The target is a DUF296 domain-containing protein from Caldisphaera sp., and the sequence used here may be just one domain of it. The binding site combines its N-terminal stretch, M1 to K7, which is mostly strand, with a helix spanning F22 to Y31 and the loop residue N32 just beyond.

Target sequence: MKHRIDKNFIIAKLDKDEDLMFQLENLAVLYNINAGIILTGIGMLKNFEVGYFNGSNYDSININERYELVSMHGSITKNEPRLHIHVGLASPKKELIGGHLIRATVDPLVELTILKIDGSFSRVYNPETNLKEFDPVI

The binder is a 117-residue nanobody, starting from this sequence: QVQLQESGGGLVEAGGSLRLSCLGSGLTEDFPVLGWFRQAPGKEREFVASIDWIVGQTNYADSVKGRFTISRDNAKNTVYLQMSSLKPEDTAVYYCAGLDSRRGIVWGQGTQVTVSS

Structure prediction before any mutation:
């Protein structure tokens, strides 16, 4: 991975066979991101899992083939789950699928930009939704 | 392969100064930003400072802003942490860190800093 920071923008190029979620967490630690917005992510992914929240769990699919990463957006918080990411992925037939990103491997590359915000975002458990919900205040 | 080696720790009185050094070996243009972290007894490791390897932009934890300065010497493959106005709460093992694309975050062995009151 190549990466840098310019003001509050972290710009990265991930290489083939890198773990996308692992490298995003490493960037969050190294740049001390306690509040972040994933602005863009484009490239291609393989060996990925995307889910749909059914009220209790994620109903997910696993795809081993290489898909085009058409969109990637999310938030980074201080506490777990630190990453919340949704993706759009196009098949070789150009059919779009997507959802809650659980895992993915980069192939051949991903270009991404993260906006680092001062302060912190948190996840706060809500028993009505059974989710740790994003809280931009604290 | 990237290897990190800290030095410059020691015992210092409150209000004093120390300079930590992190010598990196195996550093390349692909070696990412170096950072400093610390771990006090019974606490989790916490971020202290980082420096971007390309543009030299620095980042600091709020607890050290204005007292600590991170810098680098690319010719010597070394990153420095100049600590001043030291407080007893700065007592910790200090680790330098870098990001290896295969191993993730690479840690040094650590150097002890003890600030006496």
């Amino acid at each position: 991975m190549k990466h840098r920071i310019d003001k509050n923008f972290i710009i990265a190029k991930l290489d083939k066979d890198e773990d996308l979620m692992f490298q995003l967490e490493n960037l969050a630690v190294l740049y001390n991101i306690n509040a972040g917005i994933i602005l863009t992510g484009i490239g291609m992914l393989k060996n990925f899992e995307v889910g749909y929240f059914n009220g209790s769990n994620y109903d997910s699919i696993n795809i081993n083939e290489r898909y085009e990463l058409v969109s990637m957006h999310g938030s980074i918080t201080k506490n777990e789950p630190r990453l919340h990411i949704h993706v759009g992925l196009a098949s070789p037939k150009k059919e779009l699928i997507g959802g809650h990103l659980i895992r993915a491997t980069v192939d051949p590359l991903v270009e991404l930009t993260i906006l680092k915000i001062d302060g912190s975002f948190s996840r706060v458990y809500n028993p009505e939704t059974n989710l740790k919900e994003f809280d931009p205040v604290i | 392969q990237v290897q990190l080696q800290e030095s410059g720790g020691g015992l210092v009185e409150a209000g004093g100064s120390l300079r930590l050094s992190c010598l990196g070996s195996g550093l390349t243009e692909d070696f990412p930003v170096l950072g400093w972290f610390r771990q006090a007894p019974g606490k989790e490791r916490e971020f202290v400072a980082s420096i971007d390897w390309i543009v030299g932009q620095t980042n600091y934890a709020d607890s050290v802003k204005g007292r600590f300065t991170i810098s680098r010497d690319n010719a010597k493959n070394t990153v420095y942490l100049q600590m001043s106005s030291l407080k007893p709460e700065d007592t910790a093992v200090y680790y330098c860190a870098g990001l290896d694309s295969r191993r993730g975050i690479v840690w040094g062995q650590g150097t002890q800093v003890t600030v006496s009151s």

Numbering is sequential along each chain, with no antibody scheme applied. All structures and binding effects described here are inferred by computation, not observed in an experiment.

In the starting model, CDR1 residues P32 and V33 rest on the target's H3, and V33 also reaches its L30 and Y31. In CDR2, D52 and Q57 lie along the target's R4 to K7. CDR3 meets the helix through L99, S101 and I105, while framework residues F37 and F47 cover the target's V29 and N32. Each variant adds a mutation to the best design so far and is compared with that design.

When D52W is modeled, the complex is destabilized. The binder's D52, in CDR2, lies against the target's R4 and hydrogen bonds to the backbone of I5. Tryptophan is much bulkier and lacks the carboxylate that probably anchors the loop there. The variant has no reliable pose, so its own contacts can't be read, and the starting design stays.

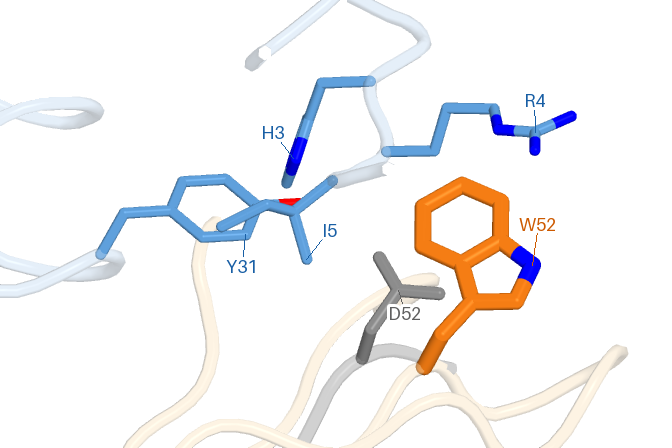
D52W beside the target's H3, R4, I5 and Y31, with the old side chain in gray, the new one in orange and target residues in blue. These views use one predicted model apiece and draw its polar contacts as dashes; some don't hold up in repeat predictions, and the text doesn't count them.

With D52V applied, binding is presumably much reduced, and again the model cannot place the binder with confidence. Valine is close to aspartate in size, so bulk alone is an unlikely explanation. More plausibly, a hydrocarbon side chain leaves the target's backbone at I5 without its polar partner.

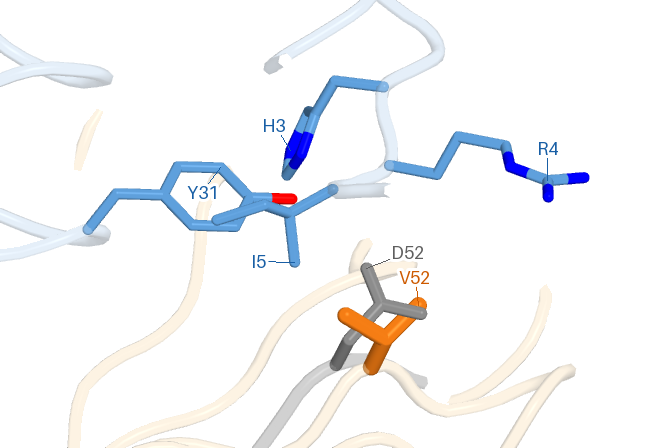
D52V with the target's H3, R4, I5 and Y31.

Binding-wise, the R103L variant is predicted to be essentially unchanged. The binder's R103, in CDR3, only grazes the target's F22, and leucine does the same. Trading a charge for a hydrophobic group seems to matter little this far out on the rim, and the mutation is not kept.

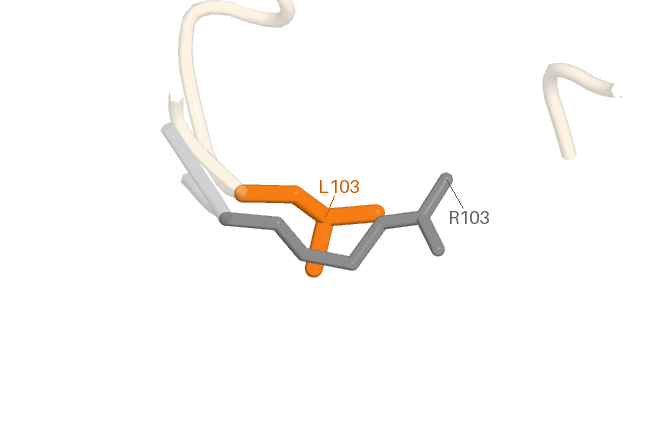
R103L, with no target residue near enough to draw.

Modeling G104N gives a less stable complex. This CDR3 glycine makes only glancing contact with the target's F22 and N26, and with asparagine there is no dependable pose. Glycine takes up minimal room and allows backbone angles that other residues resist, and either property could matter here.

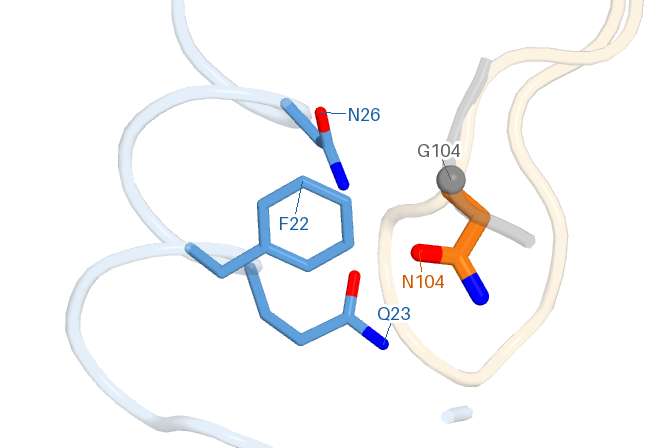
G104N laid onto the earlier design's pose, with the target's F22, Q23 and N26.

With P32N in place, binding is presumably enhanced. Proline at this CDR1 position simply sits against the target's H3. Asparagine keeps that contact and adds hydrogen bonds to both the histidine's side chain and its backbone, a likely source of the gain, since an amide can donate and accept where proline's ring cannot. Elsewhere, the binder's S50 picks up a hydrogen bond to the backbone of the target's L30. This becomes the best design so far.

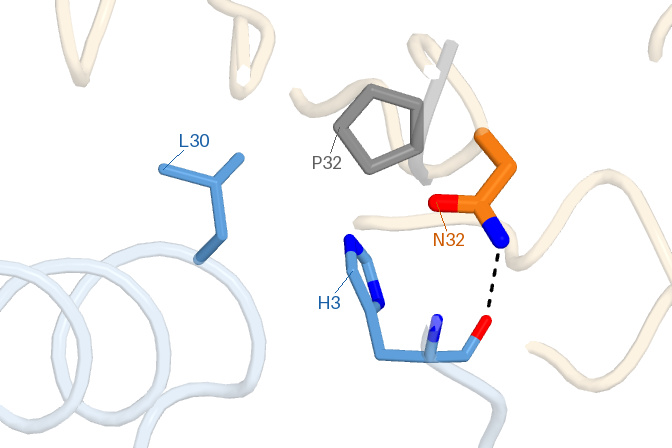
P32N with the target's H3 and L30.

The D52S variant is predicted to bind far more weakly. In the P32N background, the binder's D52 contacts the target's R4 and I5 and hydrogen bonds to both the I5 backbone and Y31. Serine yields no trustworthy pose. It is polar, but shorter and uncharged, which suggests that polarity alone is not enough.

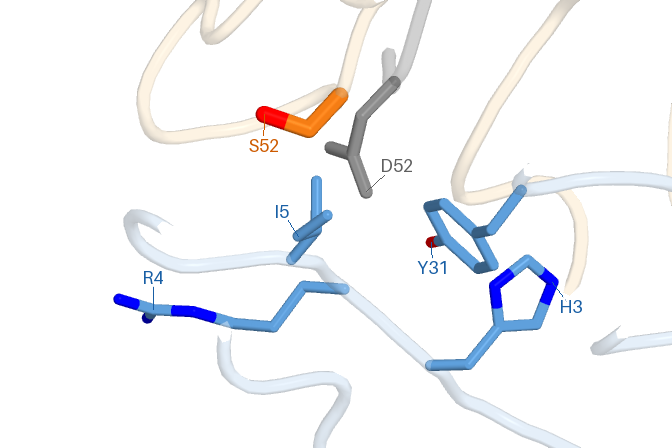
D52S with the target's H3, R4, I5 and Y31.

When L34M is modeled, the complex is stabilized. Both leucine and methionine at this CDR1 position only brush the target's L30, so the contacts don't explain the gain. The more flexible methionine might settle better within the nanobody itself, but that is a guess. The best design so far is now P32N/L34M.

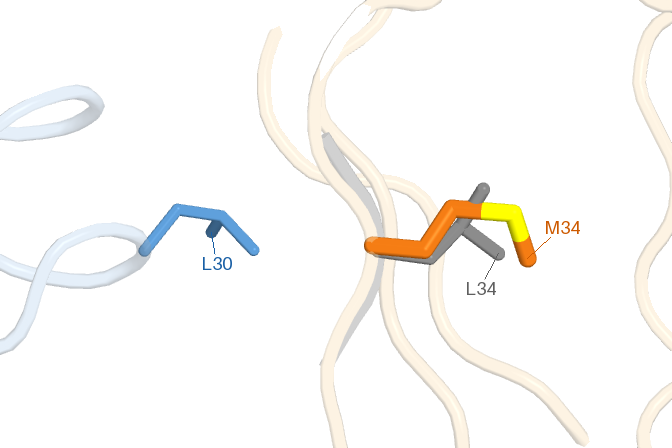
L34M with the target's L30.

Adding G35S presumably weakens binding a great deal. The CDR1 glycine hardly meets the target's L30, whereas serine hydrogen bonds to its backbone, and the binder's L99 gains contact with L30 too. However, the hydrogen bonds from the binder's S50 to that backbone and from D52 to the target's Y31 disappear, as does the contact of its I54 with the target's R4. A side chain here seems to shift how the binder sits, so a new hydrogen bond can come with a net loss.

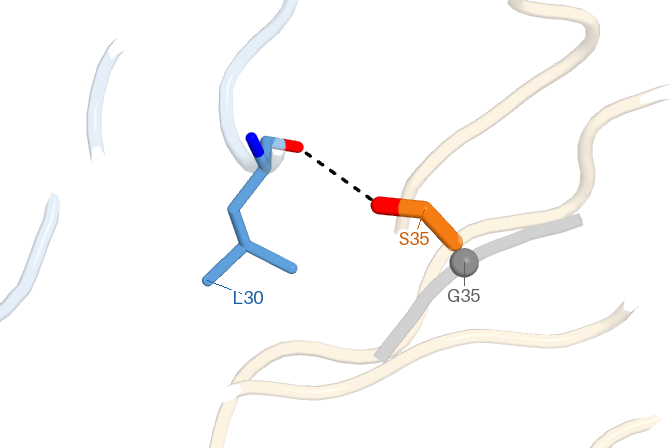
G35S with the target's L30.

For D52I, predicted binding is severely impaired, and no convincing pose emerges. Like valine, isoleucine is branched and nonpolar. It cannot reproduce the aspartate's hydrogen bonds to the target's I5 backbone and Y31, and it offers no negative charge beside R4.

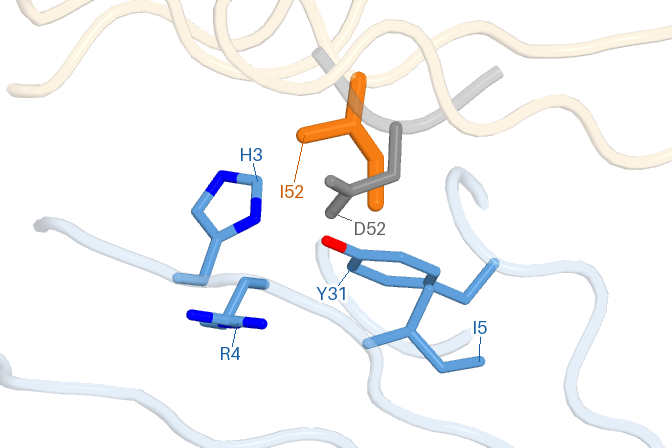
D52I with the target's H3, R4, I5 and Y31.

Once G104M is modeled, the complex is strongly destabilized. Methionine might look like a good partner for the target's F22, which the glycine only skims along with N26, but the binder no longer finds a well-defined position. With polar and hydrophobic replacements both losing ground, the trouble may be having a side chain here at all.

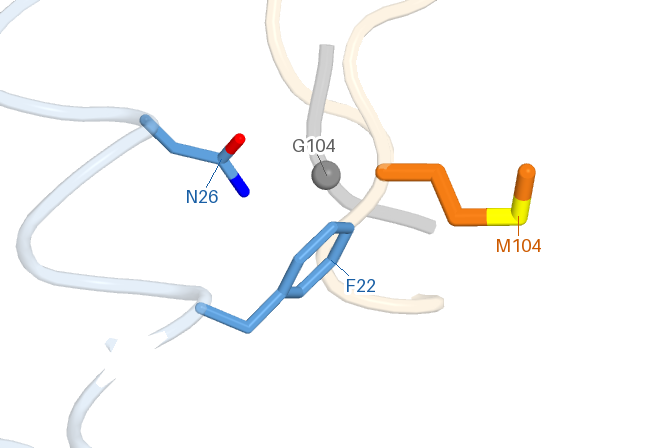
G104M with the target's F22 and N26.

With S101R applied, binding is expected to fall sharply. The CDR3 serine lies against the target's M1 and hydrogen bonds through its own backbone to Q23. Arginine gives up both for a salt bridge with the target's D15, while the binder's I54 loses the target's R4 and its L99 loses the target's L27. Apparently the new charge pair does not repay the close fit of a small residue.

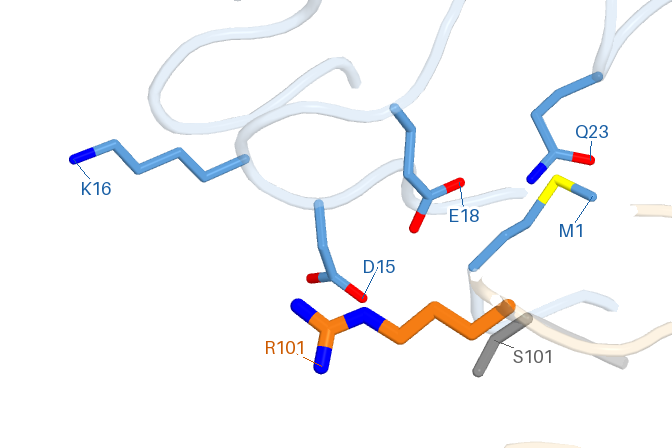
S101R with the target's M1, D15, K16, E18 and Q23.

In binding terms, the G35F variant is predicted to be impaired. Phenylalanine reaches the target's H3, L30 and Y31, far more than glycine does. The binder's N32 also gains contact with the target's K2, and the backbone of its D100 bonds to the target's Q23. But the binder's V33 loses L30 and Y31, and its F37 moves from the target's V29 to L30. The ring seems to displace packing that already works. Since serine fares even worse, the penalty does not simply follow size.

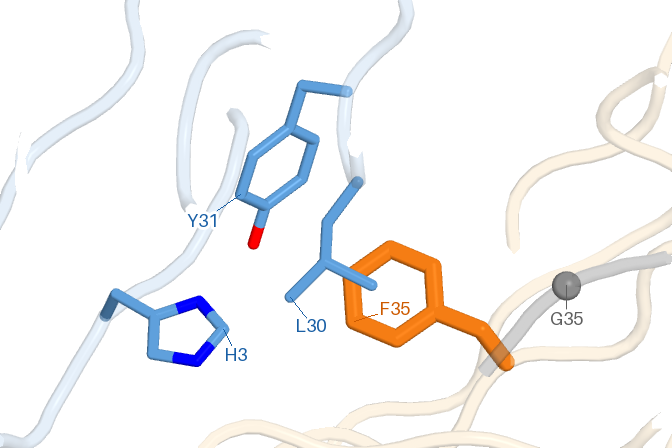
G35F with the target's H3, L30 and Y31.

When G104T is modeled, the complex is much less stable. Threonine does settle against the target's F22, which glycine only grazes, but the backbone hydrogen bond from the binder's S101 to the target's Q23 is lost. That fits the idea that CDR3 needs glycine here to hold its shape against the helix.

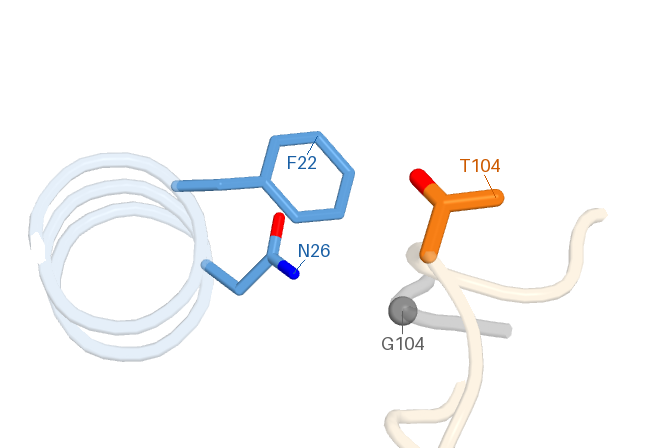
G104T with the target's F22 and N26.

With F31N, binding is presumably reduced. Neither residue at this CDR1 position has a lasting contact with the target, yet CDR2 loosens: D52 and I54 come away from the target's R4, and Q57 stops packing against its K7. The phenylalanine may support the loops from within, in a way that a small polar residue cannot.

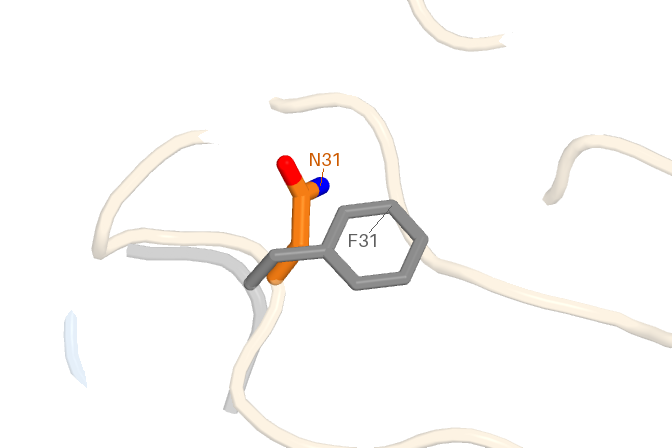
F31N, with no target residue within drawing range.

D52S, now tried on the P32N/L34M background, again leaves predicted binding badly impaired. This time there is a pose to inspect, and serine just brushes the target's Y31, with none of the aspartate's hydrogen bonds. The binder's N32 also loses its bond to the backbone of the target's H3, and the binder's I54 and Q57 lose their packing on R4 and K7. D52 thus appears to hold its neighbors against the strand.

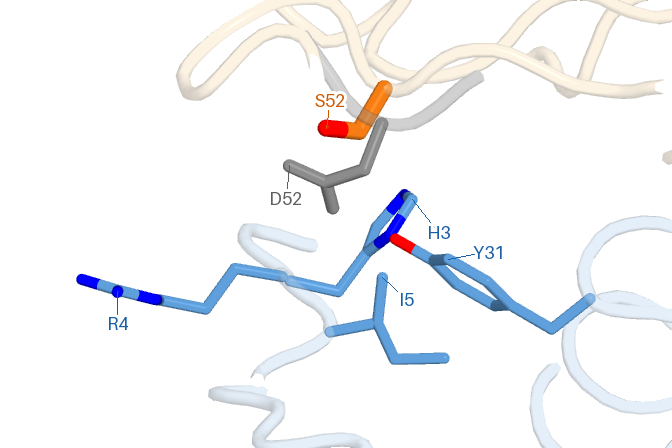
D52S in the P32N/L34M background, with the target's H3, R4, I5 and Y31.

Modeling I54L leaves the complex about as stable as before. The CDR2 isoleucine rests on the target's R4, while leucine has only slight contact with H3 and R4. That packing seems to contribute little by itself, and isoleucine is retained.

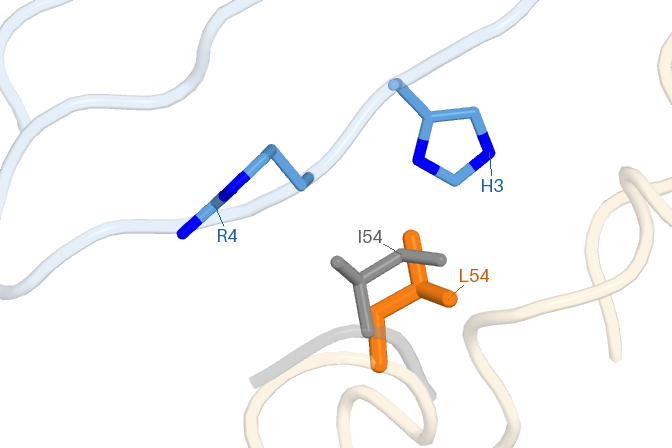
I54L with the target's H3 and R4.

With V55T applied, binding is presumably strengthened. Valine in CDR2 sits just at the edge of the target's R4 and I5. Threonine has nearly the same shape but replaces a methyl with a hydroxyl, and it both packs against R4 and hydrogen bonds to the I5 backbone. This likely outweighs the contact lost between the binder's L99 and the target's L27. V55T joins the best design so far.

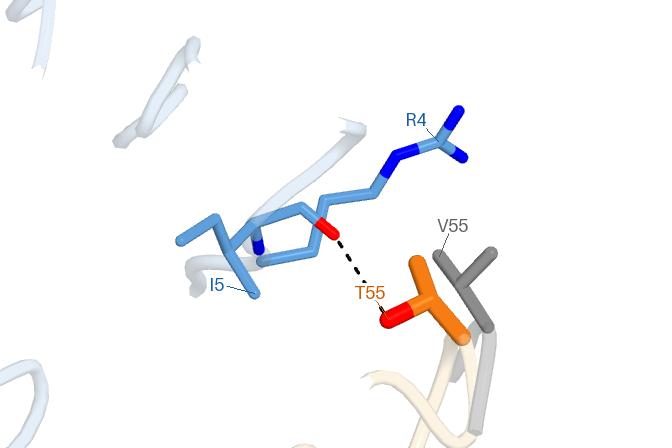
V55T with the target's R4 and I5.

Binding-wise, the E29D variant is predicted to be about the same. This CDR1 position has no persistent contact with the target as either glutamate or aspartate, and shortening the side chain preserves its charge. The mutation is not carried forward.

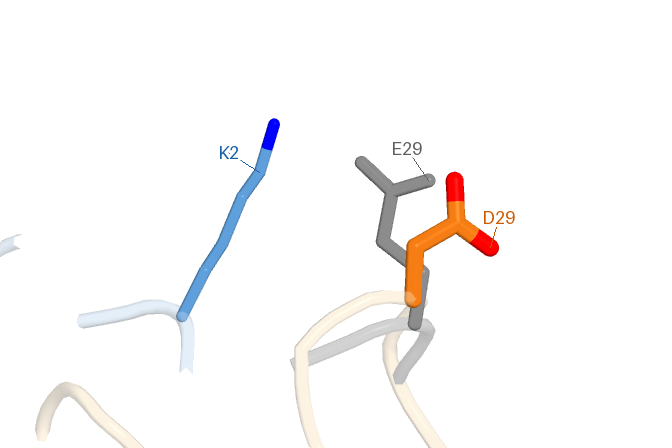
E29D with the target's K2.

The best design overall is P32N/L34M/V55T. It is predicted to bind far better than the starting nanobody, and its interface is modeled with confidence.

Final sequence: QVQLQESGGGLVEAGGSLRLSCLGSGLTEDFNVMGWFRQAPGKEREFVASIDWITGQTNYADSVKGRFTISRDNAKNTVYLQMSSLKPEDTAVYYCAGLDSRRGIVWGQGTQVTVSS

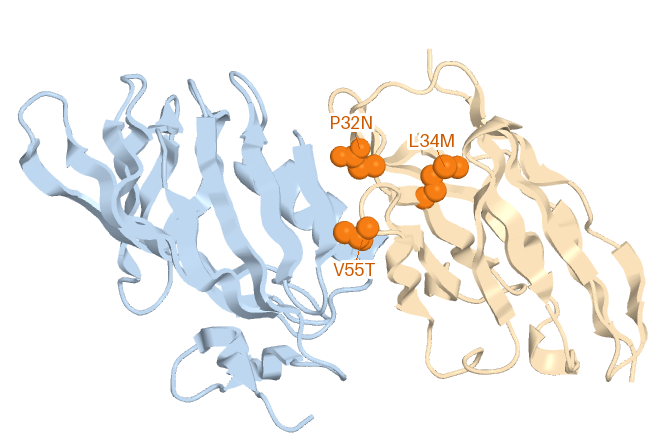
The whole final complex, with the target in pale blue, the binder in pale orange and the side chains that differ from the start as orange spheres.

What the predictions favor against this target is a set of compact polar side chains that hydrogen bond to its N-terminal strand. On the binder, that means asparagine at 32 for the target's H3, threonine at 55 for the I5 backbone, and above all aspartate at 52, which bonds to the I5 backbone and Y31 and tolerates none of the replacements tried. The binder's Q57 extends this row to the backbone of the target's K7.

The target's helix is met largely by hydrophobic side chains, with the binder's V33, F37, L99 and I105 covering N26, V29, L30 and Y31 between them, although these binder positions are not mutated here. The binder's S50 and N59 add bonds to the helix backbone, and its small S101 fits against the target's M1 and Q23. With little or no direct contact, the models also prefer methionine to leucine at binder position 34 and phenylalanine to asparagine at 31, while the swaps tried at 29, 54 and 103 make little difference.

The predictions argue against replacing D52, putting side chains on G35 or G104, or extending position 101 to arginine. On this surface, a new contact tends to be a poor trade when it disturbs the hydrogen bonds and packing already in place.